Biochemist: The target is a DsrE/DsrF-like family protein from Litorivicinus lipolyticus: MIALVISAPWWERSATKAGLDLAMTLASFDLPFELFIQGQACAMQNRNAPKGHPAKALSSLALYGKSAWFTDTPGDWIEGATLVTAADMNARIRACTQVIRL

The starting binder is a nanobody, numbered sequentially along its chain: QVQLVESGGGLVQAGASLRLSCAASGSTLNAINVIMGWYRQAPGKQRELVAAILNVGDITNYADSVKGRFTISRDRAKNMVYLQMNSLKPEDTAVYYCNFIYITWEEKYDSWGQGTQVTVSS

Folding the sequences together gives this model.
């Protein structure tokens, strides 16, 4: 199981794009992975993400069979965000065999 | 934009080994979300995945029929991807294609080599 951990601030468009492109690739290639959105990255889950921002791709992951992920920050987020504590998130990440952090 | 050239195919007896090579050239080869791999197509069958390697982490995926016998690897300095095929069976007879995939939320690029024939006699 691959853990994809996105923690770069959502306003850093380059890092946000790289993380979401990787998620799209993993989902499209049918490689099993868990997605984790931490800290300042969590605002990418906002329903009002600007048009053309890479974060808009997050809602598209369901089309590729990835409809749920974990977040450590509460908010009024798009469908698919599952709130967990930081401790629970870290435990889930440790259970994965490989970890990719962006 | 990405060009792929395969080599290493041939005719071998069952139980033998072969190593396929794929030389890649072009842009985007080092992007973290690039997948390179090998597919094969036997006569009258659909093309199927054999093995793939993801750039970030060198994460591999294998078809169940080849697990434990085939190994995908890469040489980043030479832009080469290899398929080491051990314990070959007649069922492995196919044209083997190298493949490059780069998917973003905006666009999808994929490239295929011309294929190299692998024939395994009993």
């Amino acid at each position: 199981m691959i853990a994809l951990v996105i923690s770069a601030p959502w306003w850093e468009r380059s890092a946000t794009k790289a993380g979401l492109d990787l998620a799209m690739t993993l989902a499209s290639f049918d490689l099993p992975f868990e997605l984790f959105i931490q800290g300042q990255a969590c605002a990418m889950q906002n329903r009002n993400a600007p048009k053309g921002h890479p974060a808009k791709a997050l809602s598209s992951l369901a089309l590729y069979g990835k409809s749920a992920w974990f977040t450590d920050t509460p908010g009024d987020w798009i469908e698919g965000a599952t709130l967990v504590t930081a401790a629970d998130m870290n435990a889930r990440i440790r259970a994965c065999t490989q970890v990719i952090r962006l | 934009q990405v060009q792929l050239v395969e080599s290493g195919g041939g005719l071998v007896q069952a139980g033998a080994s072969l190593r396929l090579s794929c030389a890649a050239s072009g842009s985007t080869l080092n992007a973290i979300n690039v997948i390179m791999g090998w597919y094969r197509q036997a006569p009258g069958k659909q093309r199927e995945l054999v093995a793939a390697i993801l750039n970030v982490g060198d994460i591999t995926n294998y078809a169940d029929s080849v697990k434990g016998r085939f190994t995908i690897s890469r040489d980043r300095a030479k832009n080469m991807v290899y398929l080491q095929m051990n314990s070959l069976k007649p069922e492995d007879t196919a044209v083997y294609y190298c493949n490059f995939i780069y998917i973003t939320w905006e666009e999808k690029y994929d490239s295929w080599g011309q294929g190299t024939q692998v024939t395994v006699s009993s």

Structural biologist: All the structures and binding effects here are computed predictions, not laboratory measurements.

Biochemist: The first trial gives the binder valine in place of Asn99, methionine in place of Ile101 and valine in place of Ile103, all in CDR3. Is it a poorer binder?

Structural biologist: No, it is predicted to bind far better, and becomes the parent sequence. Asn99 has no steady contact, whereas Val99 rests against target Phe29. Met101 keeps Phe29 and adds target Ser28. Val103 retains a backbone hydrogen bond to target Thr25 and gains packing with Met24, Thr25 and Tyr64. Fuller nonpolar coverage of this helix probably helps, though no single mutation can claim the credit.

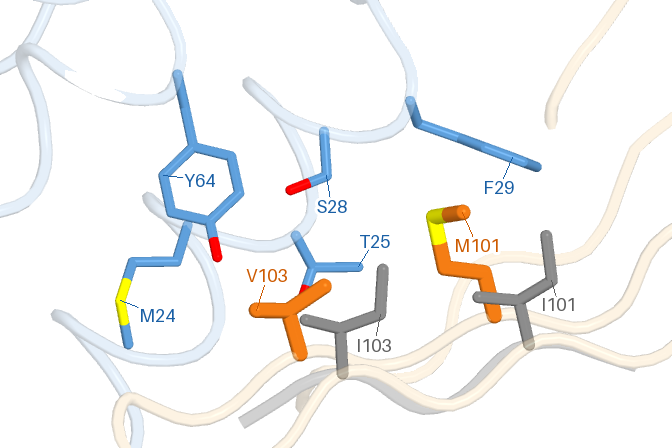
Binder Val103 and Met101 near target Met24, Thr25 and Phe29, with old side chains gray, new ones orange and target residues blue. Only one of the repeated predictions is pictured each time, with dashes for its possible hydrogen bonds; only those that persist from model to model count as bonds in the text.

Biochemist: Suppose someone puts serine in place of Ala52, aspartate in place of Thr104 and tyrosine in place of Lys108. Is that an upgrade?

Structural biologist: No, a large predicted downgrade, with no reliable bound structure. In the parent sequence, CDR2's Ala52 meets target Phe29 and Leu31, while in CDR3, Thr104 meets target Asp21 and Lys108 grazes Ser28. An aspartate beside Asp21 could be repelled.

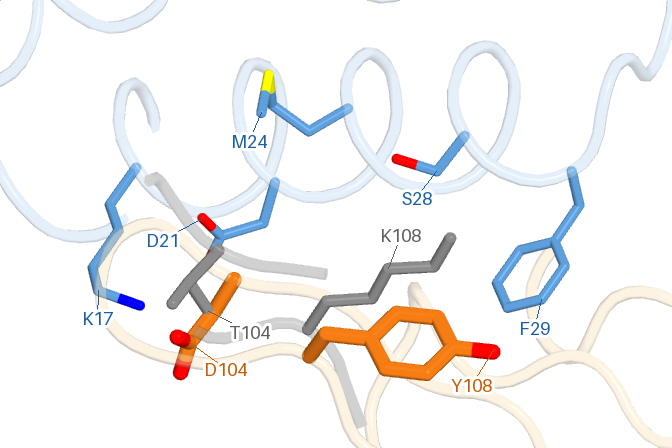
Binder mutations to Asp104 and Tyr108, with target Asp21, Ser28 and Phe29.

Biochemist: What do you anticipate from aspartate in place of Val56, phenylalanine in place of Tyr102 and arginine in place of Lys108?

Structural biologist: A steep decline in predicted binding. Val56 in CDR2 leans on target Ile100, but aspartate finds no steady partner. Binder positions 102 and 108 only brush the target before and after, so the lost hydrophobic contact is the likeliest cause.

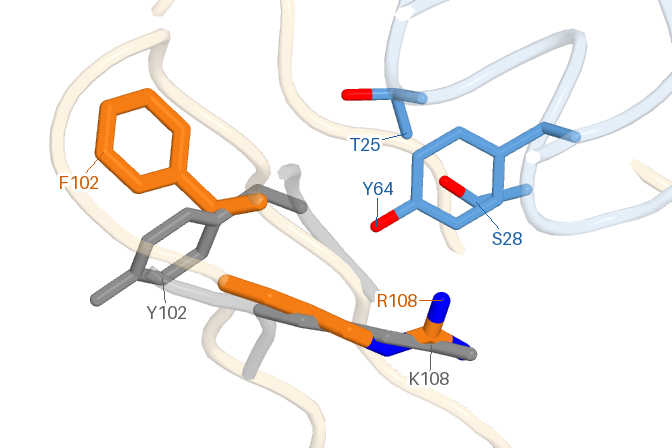
Binder mutations to Arg108 and Phe102, with target Thr25, Ser28 and Tyr64.

Biochemist: Is the binder poorer with asparagine in place of Val99, lysine in place of Met101 and arginine in place of Lys108?

Structural biologist: Yes, far poorer by prediction. Binder position 99 and nearby Tyr39 both let go of target Phe29. Lys101 still lies against that ring and Arg108 skims it, but polar and charged groups probably make worse neighbours for it.

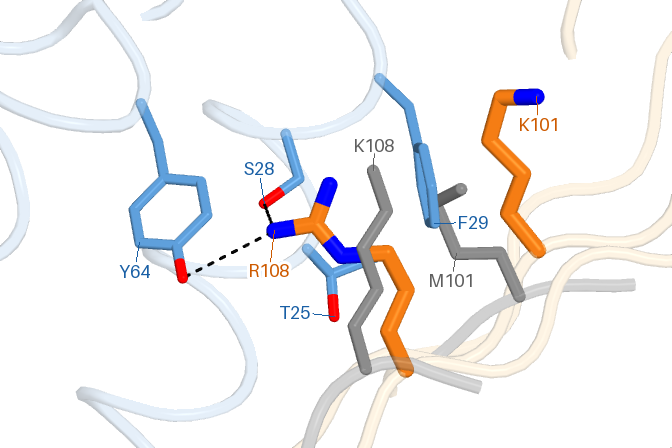
Binder mutations to Lys101 and Arg108, with target Ser28, Phe29 and Tyr64.

Biochemist: Would tyrosine in place of Leu54, aspartate in place of Ile59 and threonine in place of Val99 be an upgrade?

Structural biologist: No, a major computed downgrade, and the binder cannot be placed with confidence. In the parent's CDR2, Leu54 touches target Leu26, and Ile59 touches target Ile2, Gln98 and Ile100, while Val99 meets target Phe29. Each mutation adds polarity at a mostly nonpolar contact, which may be the cost.

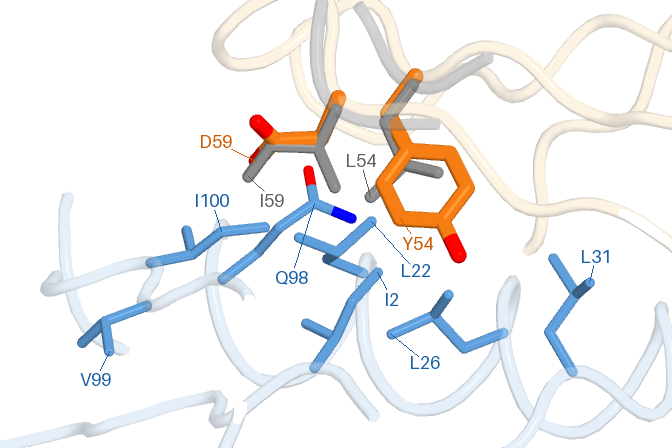
Binder mutations to Tyr54 and Asp59, with target Ile2, Leu26, Gln98 and Ile100.

Biochemist: What would you expect with phenylalanine in place of Asn33 and arginine in place of Lys108?

Structural biologist: A large predicted decline, with no dependable model of the complex. Asn33 in CDR1 tucks against target Asp21 and Leu22 and makes a backbone hydrogen bond with Thr25. Lys108 hardly reaches the target, so I suspect the ring is too bulky.

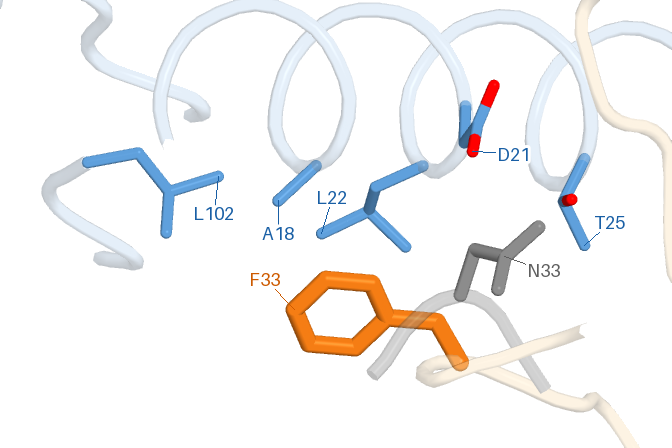
The binder mutation to Phe33, with target Asp21, Leu22 and Thr25.

Biochemist: Do leucine in place of Ile32, valine in place of Asn61 and arginine in place of Tyr102 make a poorer binder?

Structural biologist: No, a better one in the predictions, and this is the new parent sequence. In CDR1, Leu32 settles against target Ala18, which isoleucine only grazes. In CDR2, Val61 keeps the contact with target Leu31 and plausibly suits that hydrocarbon better than an amide does. Arg102, like tyrosine, just brushes target Thr25.

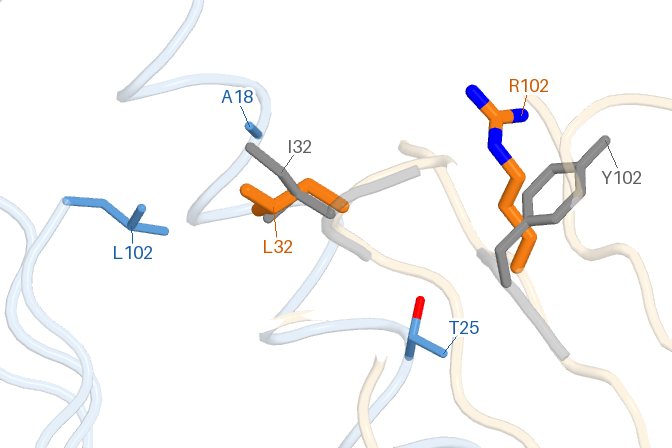
Binder mutations to Leu32 and Arg102, with target Ala18, Thr25 and Leu102.

Biochemist: Suppose we have glutamine in place of Gly37 and valine in place of Trp105. An upgrade?

Structural biologist: No, a predicted downgrade. Gln37 in CDR1 makes fuller contact with target Phe29. In CDR3, Trp105 covers target Gly52, Lys56 and Ala57, whereas valine meets Leu20, Met24 and Ala57, with a backbone hydrogen bond to Asp21. Binder Glu106 ends up near that like-charged aspartate, and binder Leu32 and Asn33 lose contacts, which may outweigh the gains.

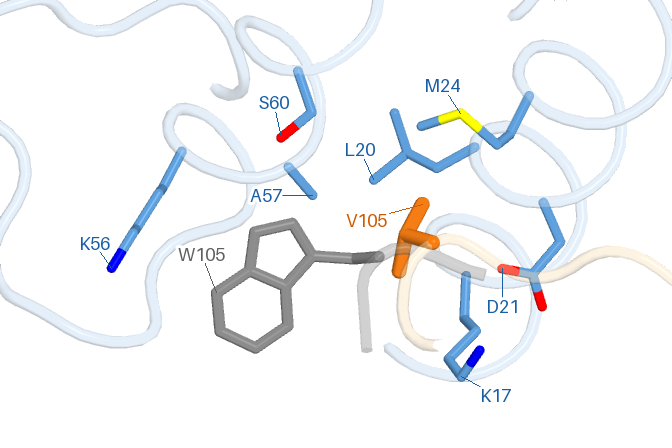
The binder mutation to Val105, with target Leu20, Asp21, Met24 and Ala57.

Biochemist: What do you anticipate from glycine in place of Thr28, arginine in place of Glu106 and threonine in place of Asp110?

Structural biologist: A predicted improvement, and all three are carried forward. None of these positions, in CDR1 and CDR3, holds a steady contact before or after, so the contacts don't explain it.

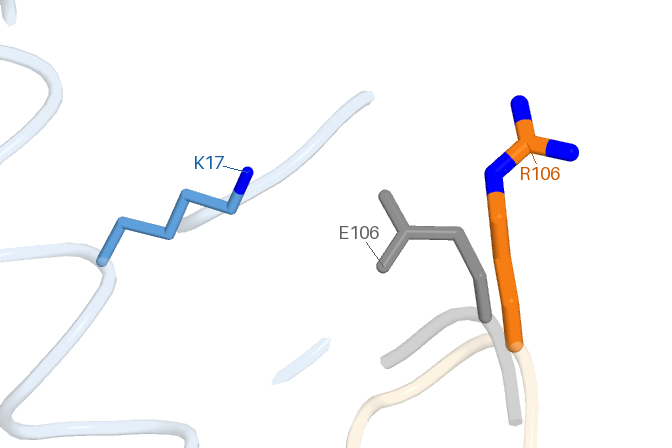
The binder mutation to Arg106, with target Lys17.

Biochemist: Is a variant with isoleucine in place of Thr60, threonine in place of Val61 and leucine in place of Val103 a poorer binder?

Structural biologist: Yes, it is computed to be much poorer. Ile60 preserves CDR2's backbone hydrogen bond to target Gln98, and Leu103 keeps valine's partners, but Thr61 nearly loses target Leu31. Binder Leu32 and Ile35 also leave target Leu22. Added polarity at 61 or bulk at 103 might unsettle the fit.

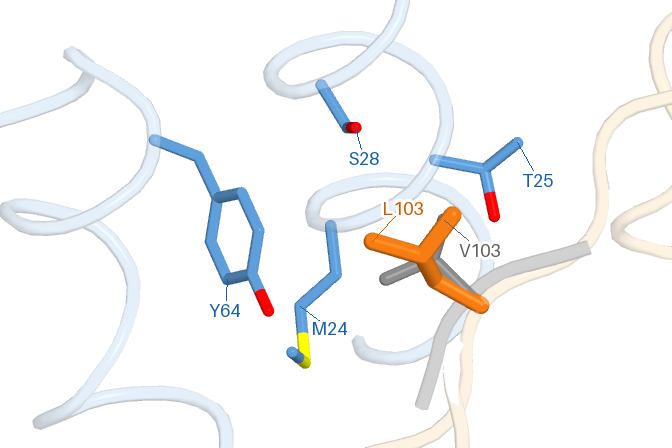
The binder mutation to Leu103, with target Met24, Thr25 and Tyr64.

Biochemist: Would histidine in place of both Ile59 and Lys108 be an upgrade?

Structural biologist: Yes, a predicted upgrade, giving a new parent sequence. His59 gives up target Ile2 but stays against Gln98 and Ile100, adding a hydrogen bond to Gln98. Binder Leu54 picks up target Ile2 and Leu22. His108 lies against target Phe29, as binder Ile35 and Tyr39 release it. Histidine's ring can both pack and hydrogen-bond, which may suit these sites.

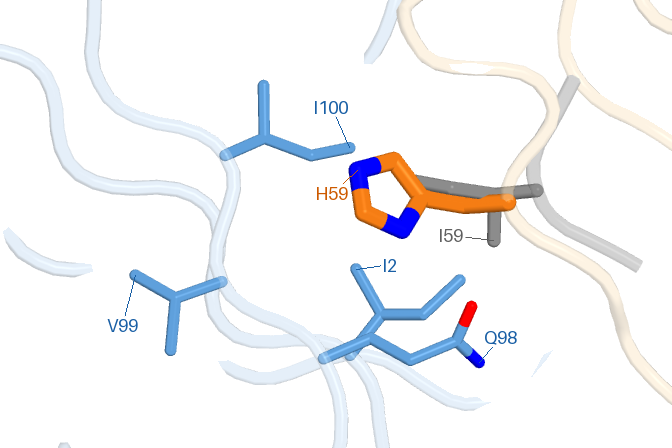
The binder mutation to His59, with target Ile2, Gln98 and Ile100.

Biochemist: What would you expect from asparagine in place of Leu54, aspartate in place of Val61 and arginine in place of Thr110?

Structural biologist: A sharp decline in computed binding, without a trustworthy bound arrangement. In the parent sequence, Leu54 nestles among target Ile2, Leu22 and Leu26, Val61 now meets target Pro32, and Thr110 reaches target Phe29. These nonpolar partners presumably offer little to an amide or a charge.

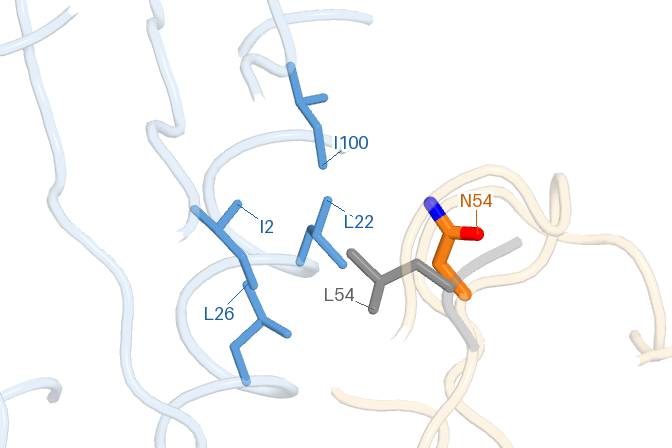
The binder mutation to Asn54, with target Ile2, Leu22 and Leu26.

Biochemist: Is binding poorer with isoleucine in place of His59, tyrosine in place of Trp105 and glutamate in place of Arg106?

Structural biologist: Yes, poorer as modelled. Ile59 regains target Ile2 but loses the hydrogen bond to Gln98. Tyr105 trades target His53 and Lys56 for Met24 and Ser60. Glu106 forms a salt bridge with target Lys17, where arginine has no steady partner, but that apparently fails to compensate.

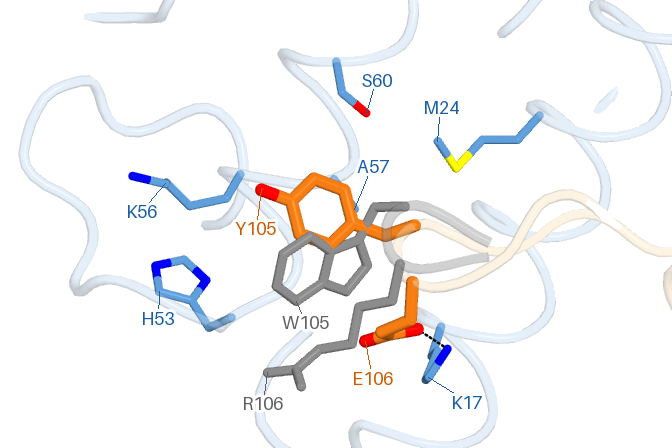
Binder mutations to Tyr105 and Glu106, with target Lys17, Met24, His53 and Lys56.

Biochemist: Suppose someone puts asparagine in place of Val61 and lysine in place of Met101. Is that an upgrade?

Structural biologist: No, a downgrade is predicted. Position 61 shifts from target Pro32 to Leu31. Lys101 keeps target Phe29 and adds Ser28, while binder His108 and Thr110 cede the ring to Ile35 and Tyr39. Both mutations put polar groups against nonpolar surface, a plausible penalty.

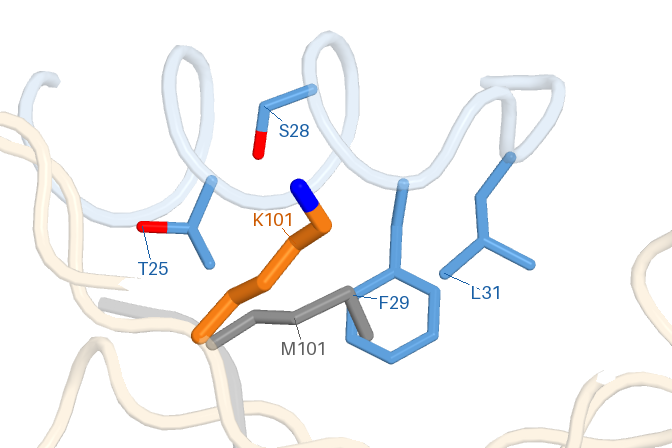
The binder mutation to Lys101, with target Ser28 and Phe29.

Biochemist: What do you anticipate with methionine in place of Asn33, leucine in place of Ile35 and tryptophan in place of Val56?

Structural biologist: A large predicted decline, and no convincing complex emerges. In the parent's CDR1, Asn33 hugs the target helix, and Ile35 fits among target Leu22, Thr25, Leu26 and Leu31. Val56 meets target Ile100. Larger or differently branched side chains may not fit there.

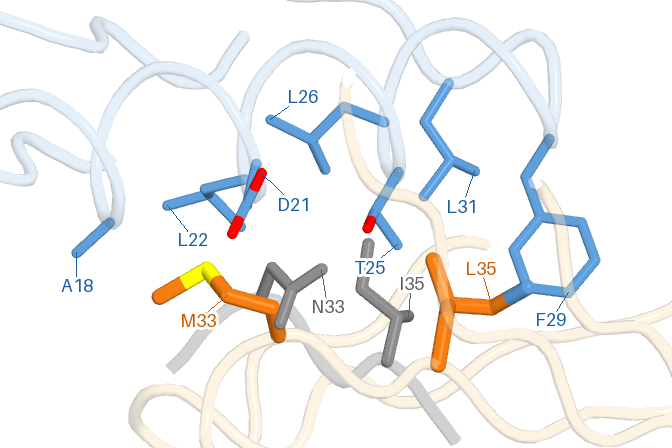
Binder mutations to Met33 and Leu35, with target Asp21, Leu22, Thr25 and Leu26.

Biochemist: Do aspartate in place of Ile35 and isoleucine in place of Thr104 make a poorer binder?

Structural biologist: Yes, far poorer in the predictions, with its placement left uncertain. Burying a charge among the target leucines around binder Ile35 is probably costly, though losing a polar neighbour for target Asp21 at binder position 104 could contribute.

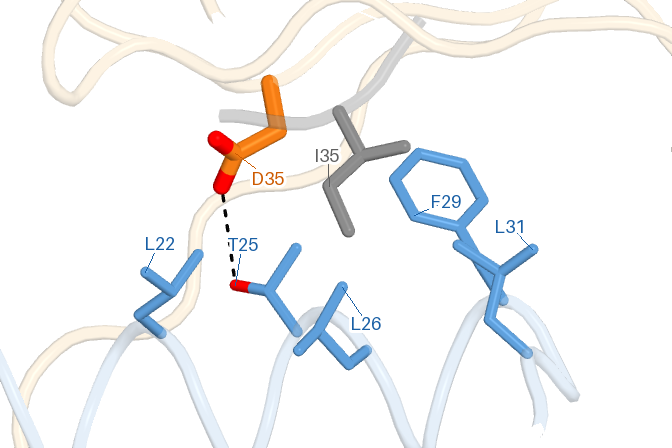
The binder mutation to Asp35, with target Leu22, Leu26 and Leu31.

Biochemist: Would threonine in place of Ile35, tyrosine in place of Ala52 and isoleucine in place of Arg102 be an upgrade?

Structural biologist: No, a severe computed downgrade. Thr35 loses isoleucine's partners and touches only target Phe29. Tyr52 presses on target Phe29 and Leu31, where alanine only skims Leu31, and Ile102 makes no steady contact. Binder Asn33 also loses its hydrogen bond, suggesting that the loops sit less well.

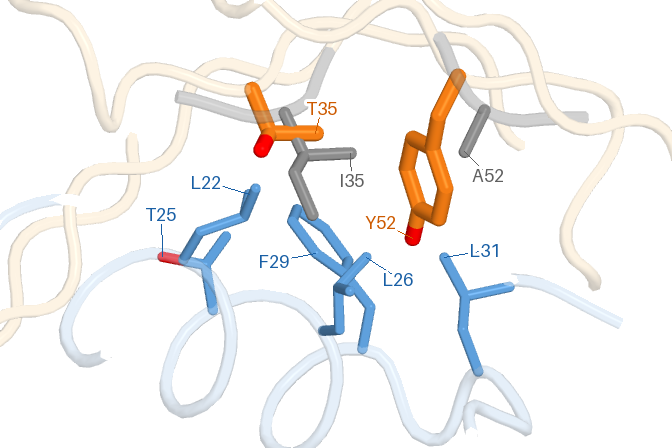
Binder mutations to Thr35 and Tyr52, with target Leu22, Leu26, Phe29 and Leu31.

Biochemist: What would you expect from serine in place of Asn33, tryptophan in place of Leu54 and alanine in place of Val61?

Structural biologist: A steep predicted decline, with no reliable structure to inspect. Tryptophan may crowd leucine's site among target Ile2, Leu22 and Leu26, while the smaller Ser33 and Ala61 could lose packing with target Asp21 and Pro32, respectively.

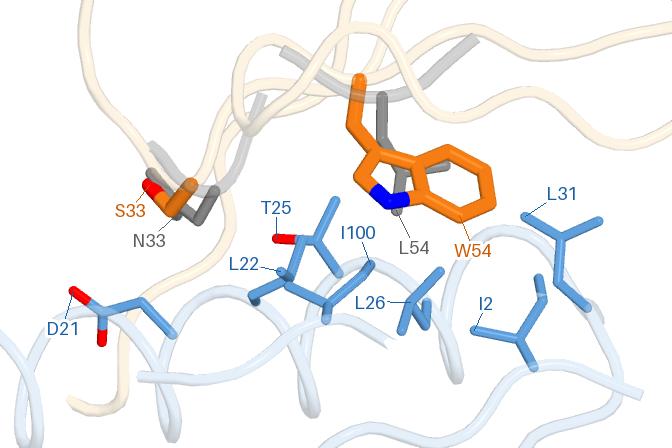
Binder mutations to Trp54 and Ser33, with target Ile2, Asp21, Leu22 and Leu26.

Biochemist: Which design is best overall?

Structural biologist: The one from the trial introducing His59 and His108. It is predicted to bind far better than the start, with a confidently modelled interface, and also carries Gly28, Leu32, Val61, Val99, Met101, Arg102, Val103, Arg106 and Thr110: QVQLVESGGGLVQAGASLRLSCAASGSGLNALNVIMGWYRQAPGKQRELVAAILNVGDHTVYADSVKGRFTISRDRAKNMVYLQMNSLKPEDTAVYYCVFMRVTWREHYTSWGQGTQVTVSS

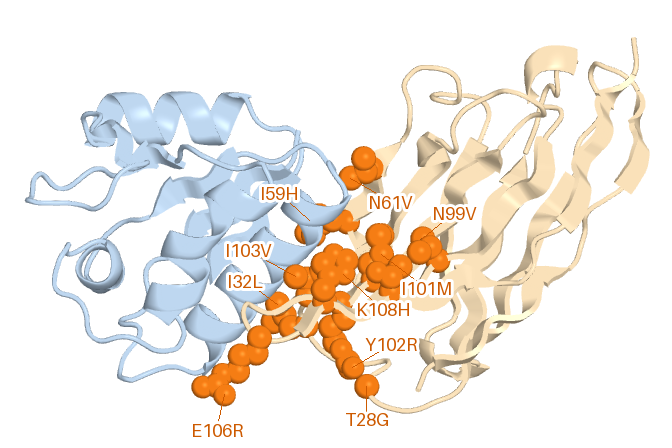
The whole final complex, with the target pale blue, the binder pale orange and side chains that differ from the start as orange spheres.

Biochemist: So what does this target want from a binder?

Structural biologist: The predictions favor closely fitted, mostly nonpolar coverage of its helix from Ala18 to Phe29 and the neighbouring strands. Because the mutations come in groups, each position's preference is an inference.

Medium-sized aliphatic side chains at binder positions 32, 35 and 54 suit the surface around target Leu22, while valines at 56 and 61 meet target Ile100 and Pro32. Near target Phe29, the favored binder residues are Val99, Met101 and His108, although Val99 is not among the final contacts. Binder Val103 covers target Met24 and Thr25, and Trp105 spreads over target His53, Lys56 and Ala57.

Polar residues are favored where they have partners: binder Asn33 and Thr104 beside target Asp21, and His59 bonding to target Gln98. Backbone hydrogen bonds also tie binder positions 33 and 103 to target Thr25, and 60 to Gln98.

The predictions disfavor variants with aspartate at binder positions 35, 56, 59, 61 or 104, lysine at 101, bulky aromatics at 33, 52, 54 or 56, or a smaller residue at 105.